Reshaping a nanobody against a HigB family toxin

This site on HigB, the toxin of a bacterial type II toxin-antitoxin system, posed a problem of mixed chemistry. Its strands and helices placed greasy side chains among charged ones, so a binder had to cover the former without burying the latter unpaired.

The target sequence: MRIISNRALVEFAQTHPQAQSVLQGWRQVIEKNSFANWAQLKKTFNSVDKVADLAVFDVGGNKYRIIAYIRFEKQILYIKAVLTHSEYDKGAWKS

The starting nanobody: QVQLQESGGGLVQPGGSLRLSCAASGSTSNFILMGWYRQTPGNQRELVATIFSDGYIEYADSLKGRFTISRENAENTVYLQMNSLKPEDTAIYYCKYVPFGRRSDDADYWGQGTQVTVSS

In silico complex, binder last:
């Protein structure tokens, strides 16, 4: 599955260097796999949540959230936001 | 902050055409998608078309082939070309802008809406 864009991960890691290995690990798993649907995604990402039309990934042992649009038919994932746990709890990332 | 200005709505006969435009201004350097939604009284807003930052386009299935979304990169403007208009297309059309969220307070933006009326 292709990620648009890796820039979101790189920029977050610039201000949160401790997140870099976790975010790149997440990226590699997404890019190595073809998830046909939500059920297949959830088999690999057991804690992923569906919130409206968004996927919410819990990464780094609940330290970080990746908010994304997923288009399974296109095998594309669009990163909307990369947040700390506290930023996610504020909820402004919801439309 | 992002401000959205829709234009191009109006009254048109069945079978006619309209072109809507939406200009985004303000802090527009990073976005995920822009798009068009429509709403009739008493109903929720429904998807018409979206265009992602990479140029990927998505249409509502029922509108495929009649409506075309496009984007002008230099001006942060999206267009909706609406052809073969039907009375069922009568609605308020809203522009949506989804920013890349670097902070918890980055929300989606909506225009004020432009009325499209299709009647004989």
């Amino acid at each position: 599955m292709r990620i648009i864009s890796n820039r979101a991960l790189v920029e977050f890691a610039q201000t949160h260097p401790q997140a870099q290995s976790v975010l790149q690990g997440w990226r590699q798993v997404i890019e190595k796999n073809s998830f046909a649907n939500w059920a297949q995604l959830k088999k690999t990402f057991n804690s992923v949540d569906k919130v409206a039309d968004l996927a919410v990934f819990d990464v780094g042992g609940n330290k970080y959230r990746i908010i994304a649009y997923i288009r399974f038919e296109k095998q594309i994932l669009y990163i909307k936001a990369v947040l700390t746990h506290s930023e996610y709890d504020k909820g402004a990332w919801k439309s | 902050q992002v401000q959205l200005q829709e234009s191009g709505g109006g009254l048109v006969q069945p079978g006619g055409s309209l072109r809507l435009s939406c200009a985004a201004s303000g802090s527009t350097s990073n976005f995920i998608l822009m798009g068009w939604y429509r709403q009739t009284p008493g109903n929720q807003r429904e998807l018409v078309a979206t265009i992602f930052s990479d140029g990927y386009i998505e249409y509502a299935d029922s509108l495929k082939g009649r409506f075309t979304i496009s984007r002008e990169n230099a001006e942060n403007t999206v267009y909706l070309q609406m052809n073969s208009l039907k009375p069922e297309d009568t609605a308020i059309y809203y522009c949506k802008y989804v920013p890349f969220g670097r902070r918890s307070d980055d929300a989606d933006y909506w225009g004020q809406g432009t009325q499209v009326t299709v009647s004989s």

Numbering ran sequentially along each chain, without an antibody scheme. All structures and changes in binding were computational predictions, unconfirmed by measurement. Each design carried substitutions in the current reference, initially the starting nanobody, and replaced it only by outperforming it.

The first design, D108E, lengthened a CDR3 aspartate that formed a salt bridge with the target's Lys80 and lay against Ser95. It underperformed in silico and could not be placed reliably. Since the charge was preserved, side-chain length probably mattered.

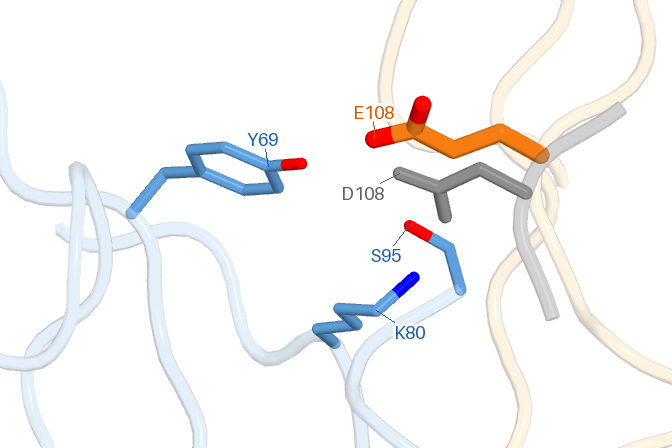
D108E near the target's Tyr69, Lys80 and Ser95, with the old side chain gray, the new one orange and target residues blue. Throughout, dashed lines are the polar contacts of just the one model drawn; the text follows the consensus of the predictions, so the two can differ.

Next came I32Q, P99E and F100W. In CDR1, Ile32 rested on the target's Tyr69, Tyr78 and Lys80; in CDR3, Pro99 had no lasting partner and Phe100 grazed the target's Ala8 and Ile79. The design underperformed badly, leaving its position uncertain. Making Ile32 polar may have spoiled hydrophobic packing, though no substitution was isolated.

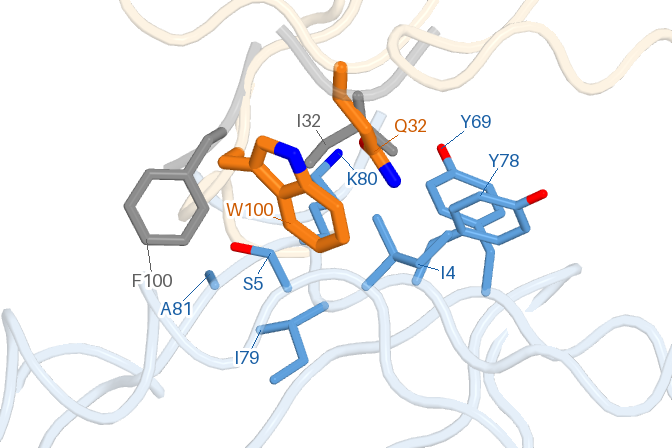
F100W and I32Q overlaid on the reference pose, near the target's Tyr69, Tyr78, Ile79 and Lys80.

F100L, R102Q and S104D altered that same phenylalanine, an unengaged arginine, and a serine whose backbone hydrogen-bonded to that of the target's Trp93. Together they underperformed. Without a dependable binding model, the cause remained open.

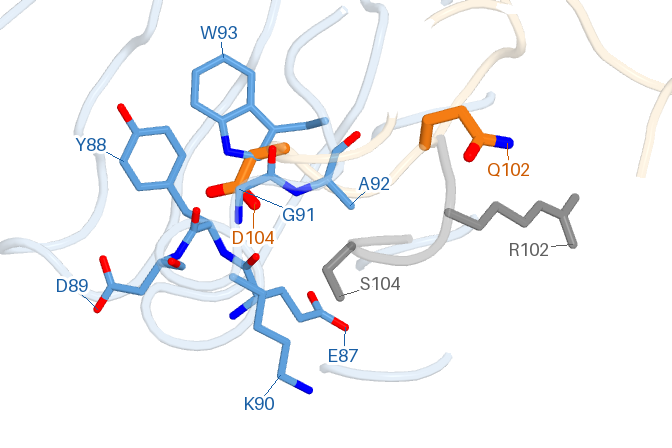
S104D and R102Q overlaid on the reference pose, near the target's Glu87, Lys90 and Trp93.

F52L replaced a CDR2 ring nestled among the target's Tyr69, Arg71 and Tyr78. This design underperformed in silico and had no well-defined placement. Leucine, although hydrophobic, probably lacked the broad, flat face that suits tyrosine and arginine neighbors.

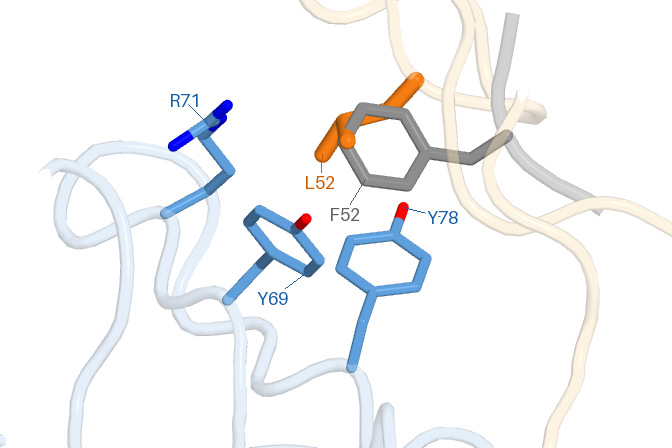
F52L beside the target's Tyr69, Arg71 and Tyr78.

D106E extended a CDR3 aspartate that only brushed the target's Ala92. It outperformed the reference by a wide margin and took its place. Glu106 made the same faint contact, so the contacts did not explain the gain.

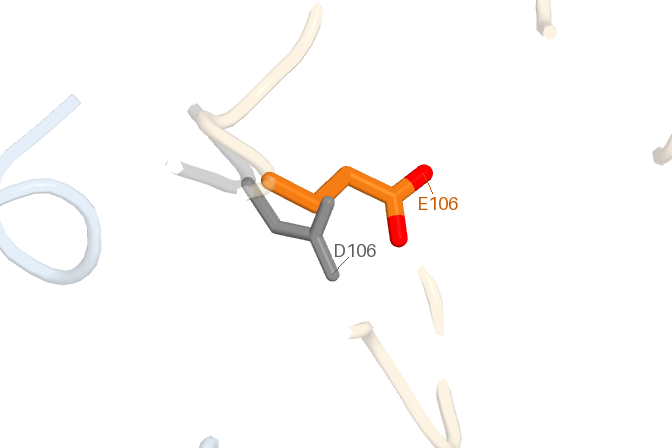
D106E, with no target residue near enough to draw.

F52Y, G101T and D108R changed the CDR2 ring, a glycine grazing the target's Glu11, and the aspartate paired with the target's Lys80. The combination underperformed severely and yielded no trustworthy complex. Arginine could have repelled Lys80, but the other substitutions may have contributed.

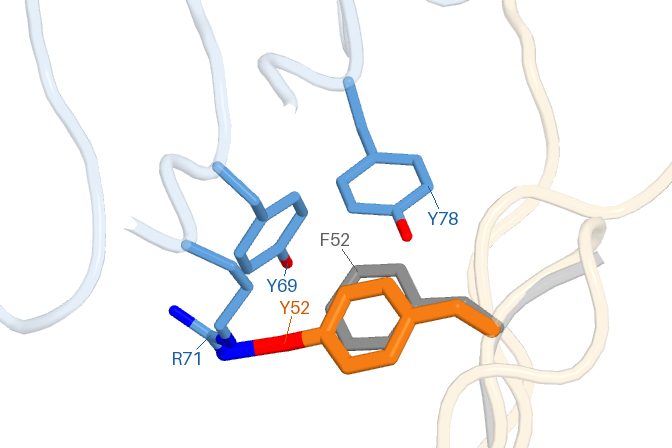
F52Y beside the target's Tyr69, Arg71 and Tyr78.

Another CDR3 design combined F100E, R103G and A107P. Phe100 now lay against the target's Arg7 and Ala8, Arg103 had no stable partner, and Ala107 met the target's Ser95. It outperformed in silico and became the reference. Glu100 formed a salt bridge with the target's Arg7 and a hydrogen bond to Ser5. Gly103 skimmed the target's Phe12, Val82 and Glu87, and Pro107 its Ala92 and Ser95. Charge pairing and a reshaped loop were both plausible, inseparable explanations.

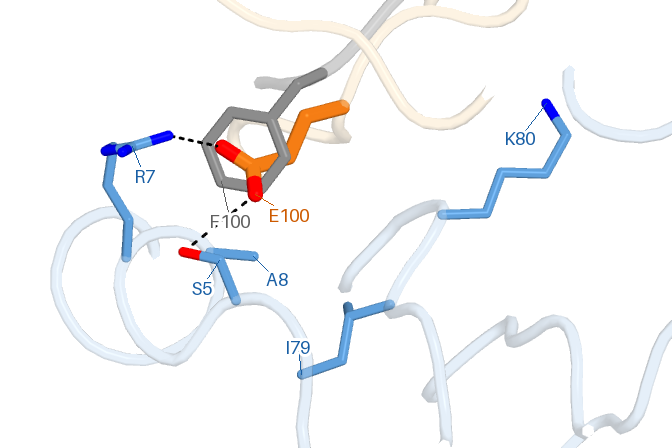
F100E near the target's Ser5, Arg7 and Ala8.

In CDR1, L33N replaced a leucine leaning on the target's Tyr69. The result underperformed by a large margin. Asn33 hardly reached the ring, suggesting that this spot needed a nonpolar side chain.

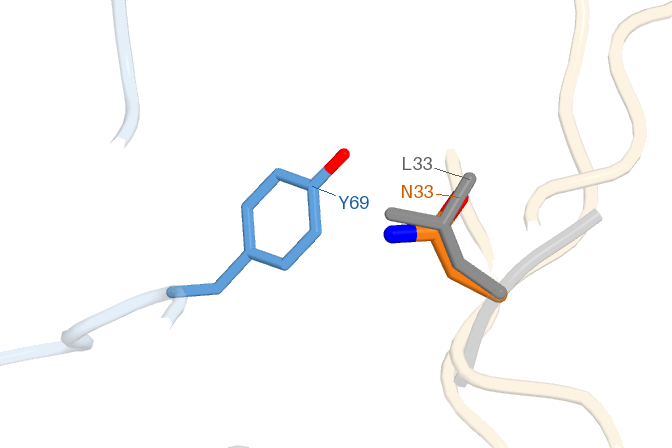
L33N beside the target's Tyr69.

R102V exchanged an arginine in marginal contact with the target's Glu11. The design outperformed the reference and was carried forward. Val102 settled against the target's Ala8, Glu11 and Phe12, and the binder's Gly101 gained a backbone hydrogen bond with the target's Val82. A compact hydrophobic group apparently seated the loop better, even though the binder's Glu100 lost its bond to Ser5 and approached the similarly charged Glu11.

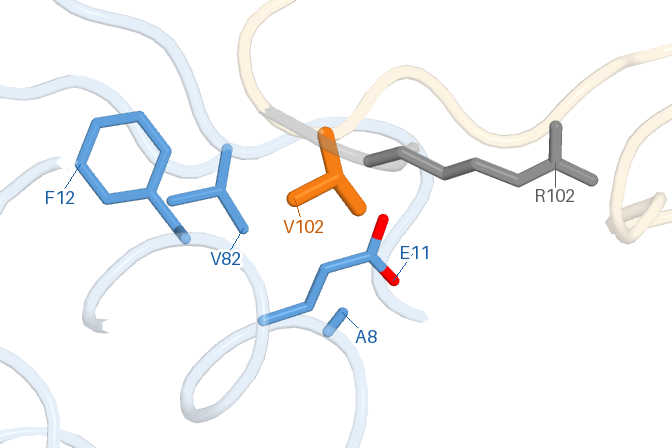
R102V among the target's Ala8, Glu11, Phe12 and Val82.

Y56D, D105K and D108S followed. CDR2's Tyr56 lay against the target's Arg71 and Lys74. Asp105 contacted the target's Glu87, Lys90 and Ala92 and hydrogen-bonded to the backbone of Gly91, Ala92 and Trp93, while Asp108 bonded with the target's Lys80 and Ser95. The design underperformed heavily. Asp56 and Lys105 formed salt bridges with the target's Arg71 and Glu87, respectively, but position 105 lost its backbone partners, and Ser108 bonded only to the backbone of Ser95. The new charge pairs seemingly could not repay those losses.

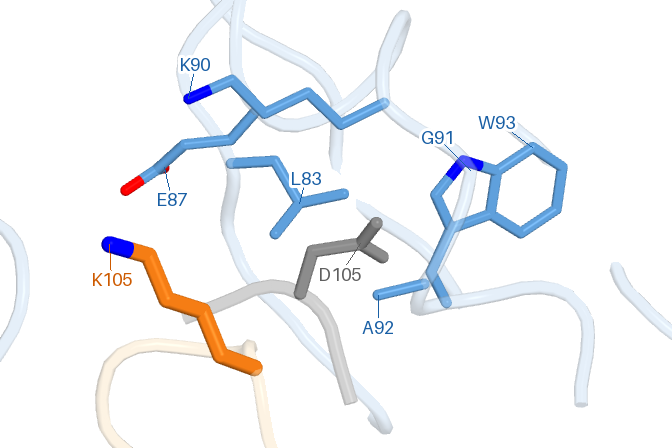
D105K near the target's Glu87, Lys90, Gly91, Ala92 and Trp93.

E58Q, V98N and G103W changed a CDR2 glutamate paired with the target's Arg71, a valine against its Tyr69 and Lys80, and a glycine bonded backbone to backbone with its Val82. Here the design underperformed greatly, with no reliable docking. Lost charge, lost hydrophobic contact or crowding could each have been responsible.

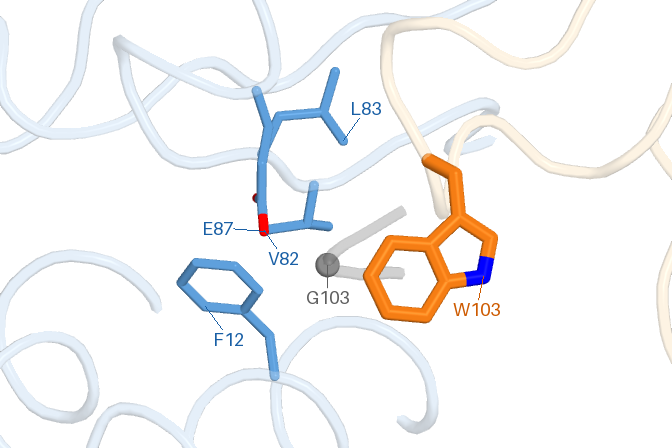
G103W overlaid on the reference pose, near the target's Phe12, Val82, Leu83 and Glu87.

N30Q, Y56F and G103P altered a CDR1 asparagine brushing the target's Arg7, along with Tyr56 and Gly103. This set also underperformed markedly. Gln30 lay against Arg7 and Phe56 kept the tyrosine's partners, but the binder's Pro103 and Gly101 made no hydrogen bonds with the target's Val82. Proline, which lacks an amide hydrogen and restricts the backbone, was the likeliest, though unproven, cause.

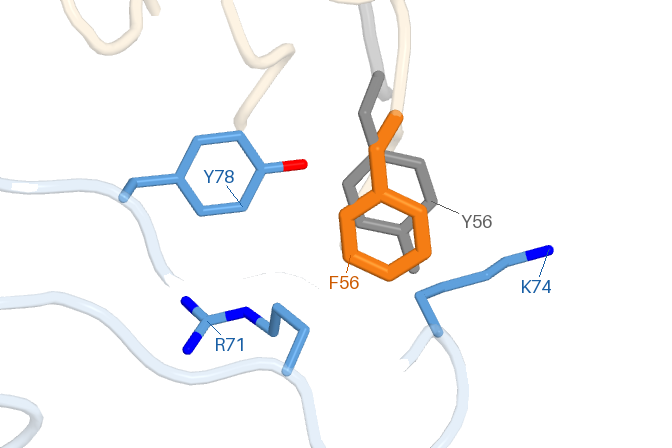
Y56F beside the target's Arg71, Lys74 and Tyr78.

D105R changed only the aspartate that gripped the target's backbone from Gly91 to Trp93. It underperformed in silico. Arg105 still contacted the target's Lys90 and Ala92, but lost those hydrogen bonds and brought positive charge near Lys90, both probably unfavorable.

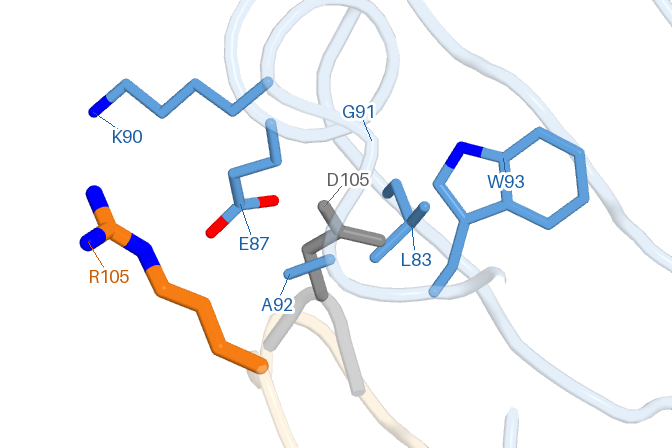
D105R near the target's Glu87, Lys90, Ala92 and Trp93.

D105H placed a mostly neutral ring at that same position. It too underperformed. His105 rested on the target's Ala92 and Trp93 without the hydrogen bonds. Their absence with lysine, arginine and histidine alike suggested that a short carboxylate, able to accept bonds from backbone amides, fitted best.

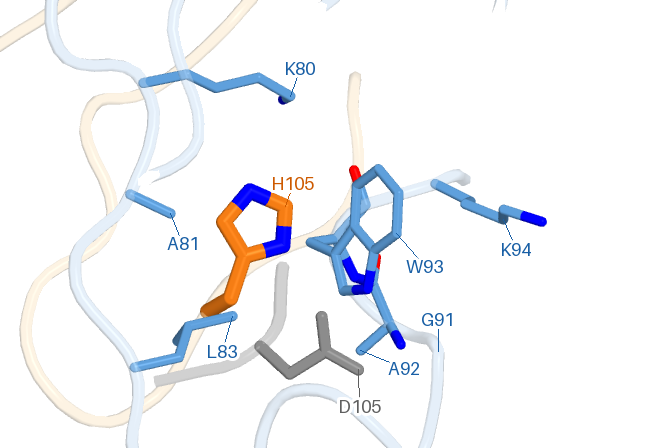
D105H near the target's Gly91, Ala92 and Trp93.

E100Y, S104W and P107K replaced the glutamate paired with the target's Arg7, a serine skimming its Leu83 and Glu87, and a proline against its Ala92. The trio underperformed. Tyr100 met the target's Ala8 and Lys80 and hydrogen-bonded to Glu11, but gave up the salt bridge. Trp104 only grazed Leu83, and Lys107 found no partner. The binder's Asp105 also lost part of its backbone grip, perhaps because the loop shifted.

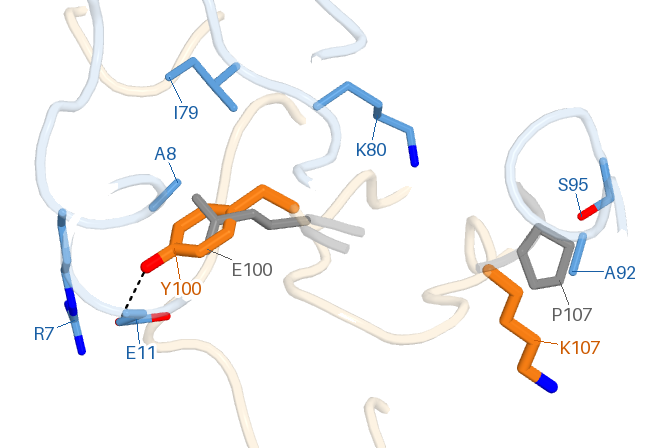
E100Y and P107K near the target's Arg7, Glu11, Ala92 and Ser95.

Y56H, P99A and E106R changed Tyr56 and two lightly engaged residues: Pro99 near the target's Lys80, and Glu106 near its Lys80, Ala92 and Trp93. The design underperformed substantially. His56 kept the target's Lys74 but lost Arg71, Ala99 stayed peripheral, and Arg106 disengaged. Weaker CDR2 packing or the charge reversal near Lys80 might have been to blame.

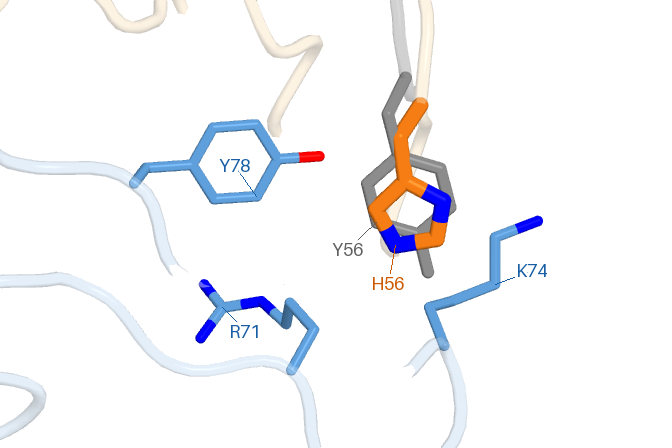
Y56H beside the target's Arg71, Lys74 and Tyr78.

D54H replaced a CDR2 aspartate that contacted the target's Ile4 and Tyr78 and hydrogen-bonded to the latter. It underperformed in silico. His54 retained only Ile4, so losing the tyrosine was the probable cost.

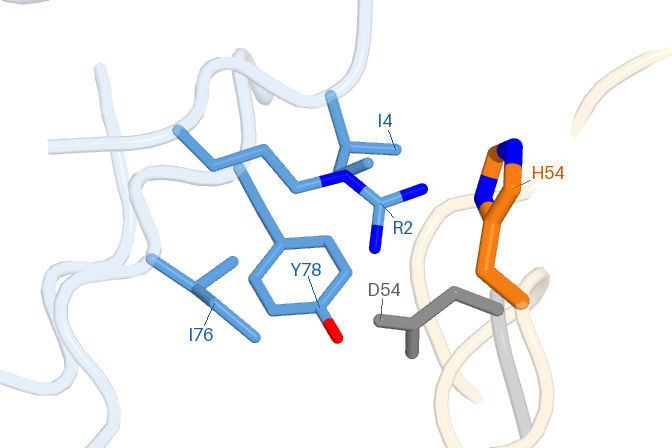
D54H near the target's Ile4, Ile76 and Tyr78.

The best design overall was the reference produced by R102V, which also carried F100E, R103G, D106E and A107P. It far outperformed the starting nanobody in silico, with a confidently predicted interface.

Its sequence: QVQLQESGGGLVQPGGSLRLSCAASGSTSNFILMGWYRQTPGNQRELVATIFSDGYIEYADSLKGRFTISRENAENTVYLQMNSLKPEDTAIYYCKYVPEGVGSDEPDYWGQGTQVTVSS

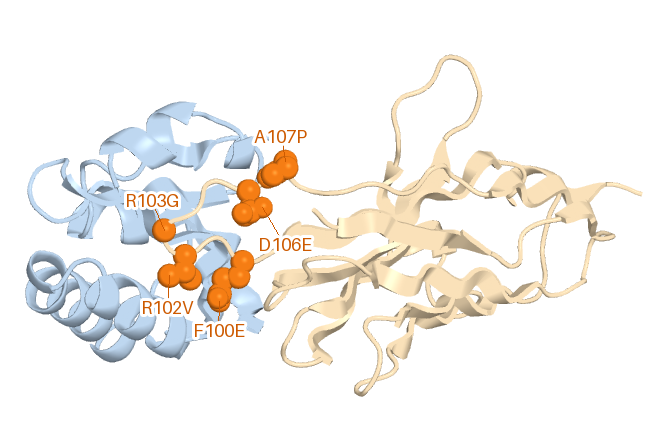
The final complex, with the target pale blue, the binder pale orange and side chains differing from the start as orange spheres.

The predictions favored nonpolar cover for the target's Tyr69, Arg71 and Tyr78, notably from the binder's Leu33 and Phe52, supported by Ile32, Tyr56 and Val98. They favored short binder acids at specific partners: Asp54 at Tyr78, Asp105 at the backbone from Gly91 to Trp93, and Asp108 at Lys80. The binder's Glu58 and Glu100 paired with the target's Arg71 and Arg7, though neither was tested alone. In CDR3, the preferred arrangement put compact Val102 against the target's Ala8 and Phe12, flanked by glycines bonding to the backbone at Val82, with Glu106 favored for reasons the contacts left unclear. The predictions argued against polar replacements in the hydrophobic patch, lengthening Asp108 and replacing Asp54 or Asp105 with larger neutral or basic groups, and more tentatively against bulk or proline at position 103.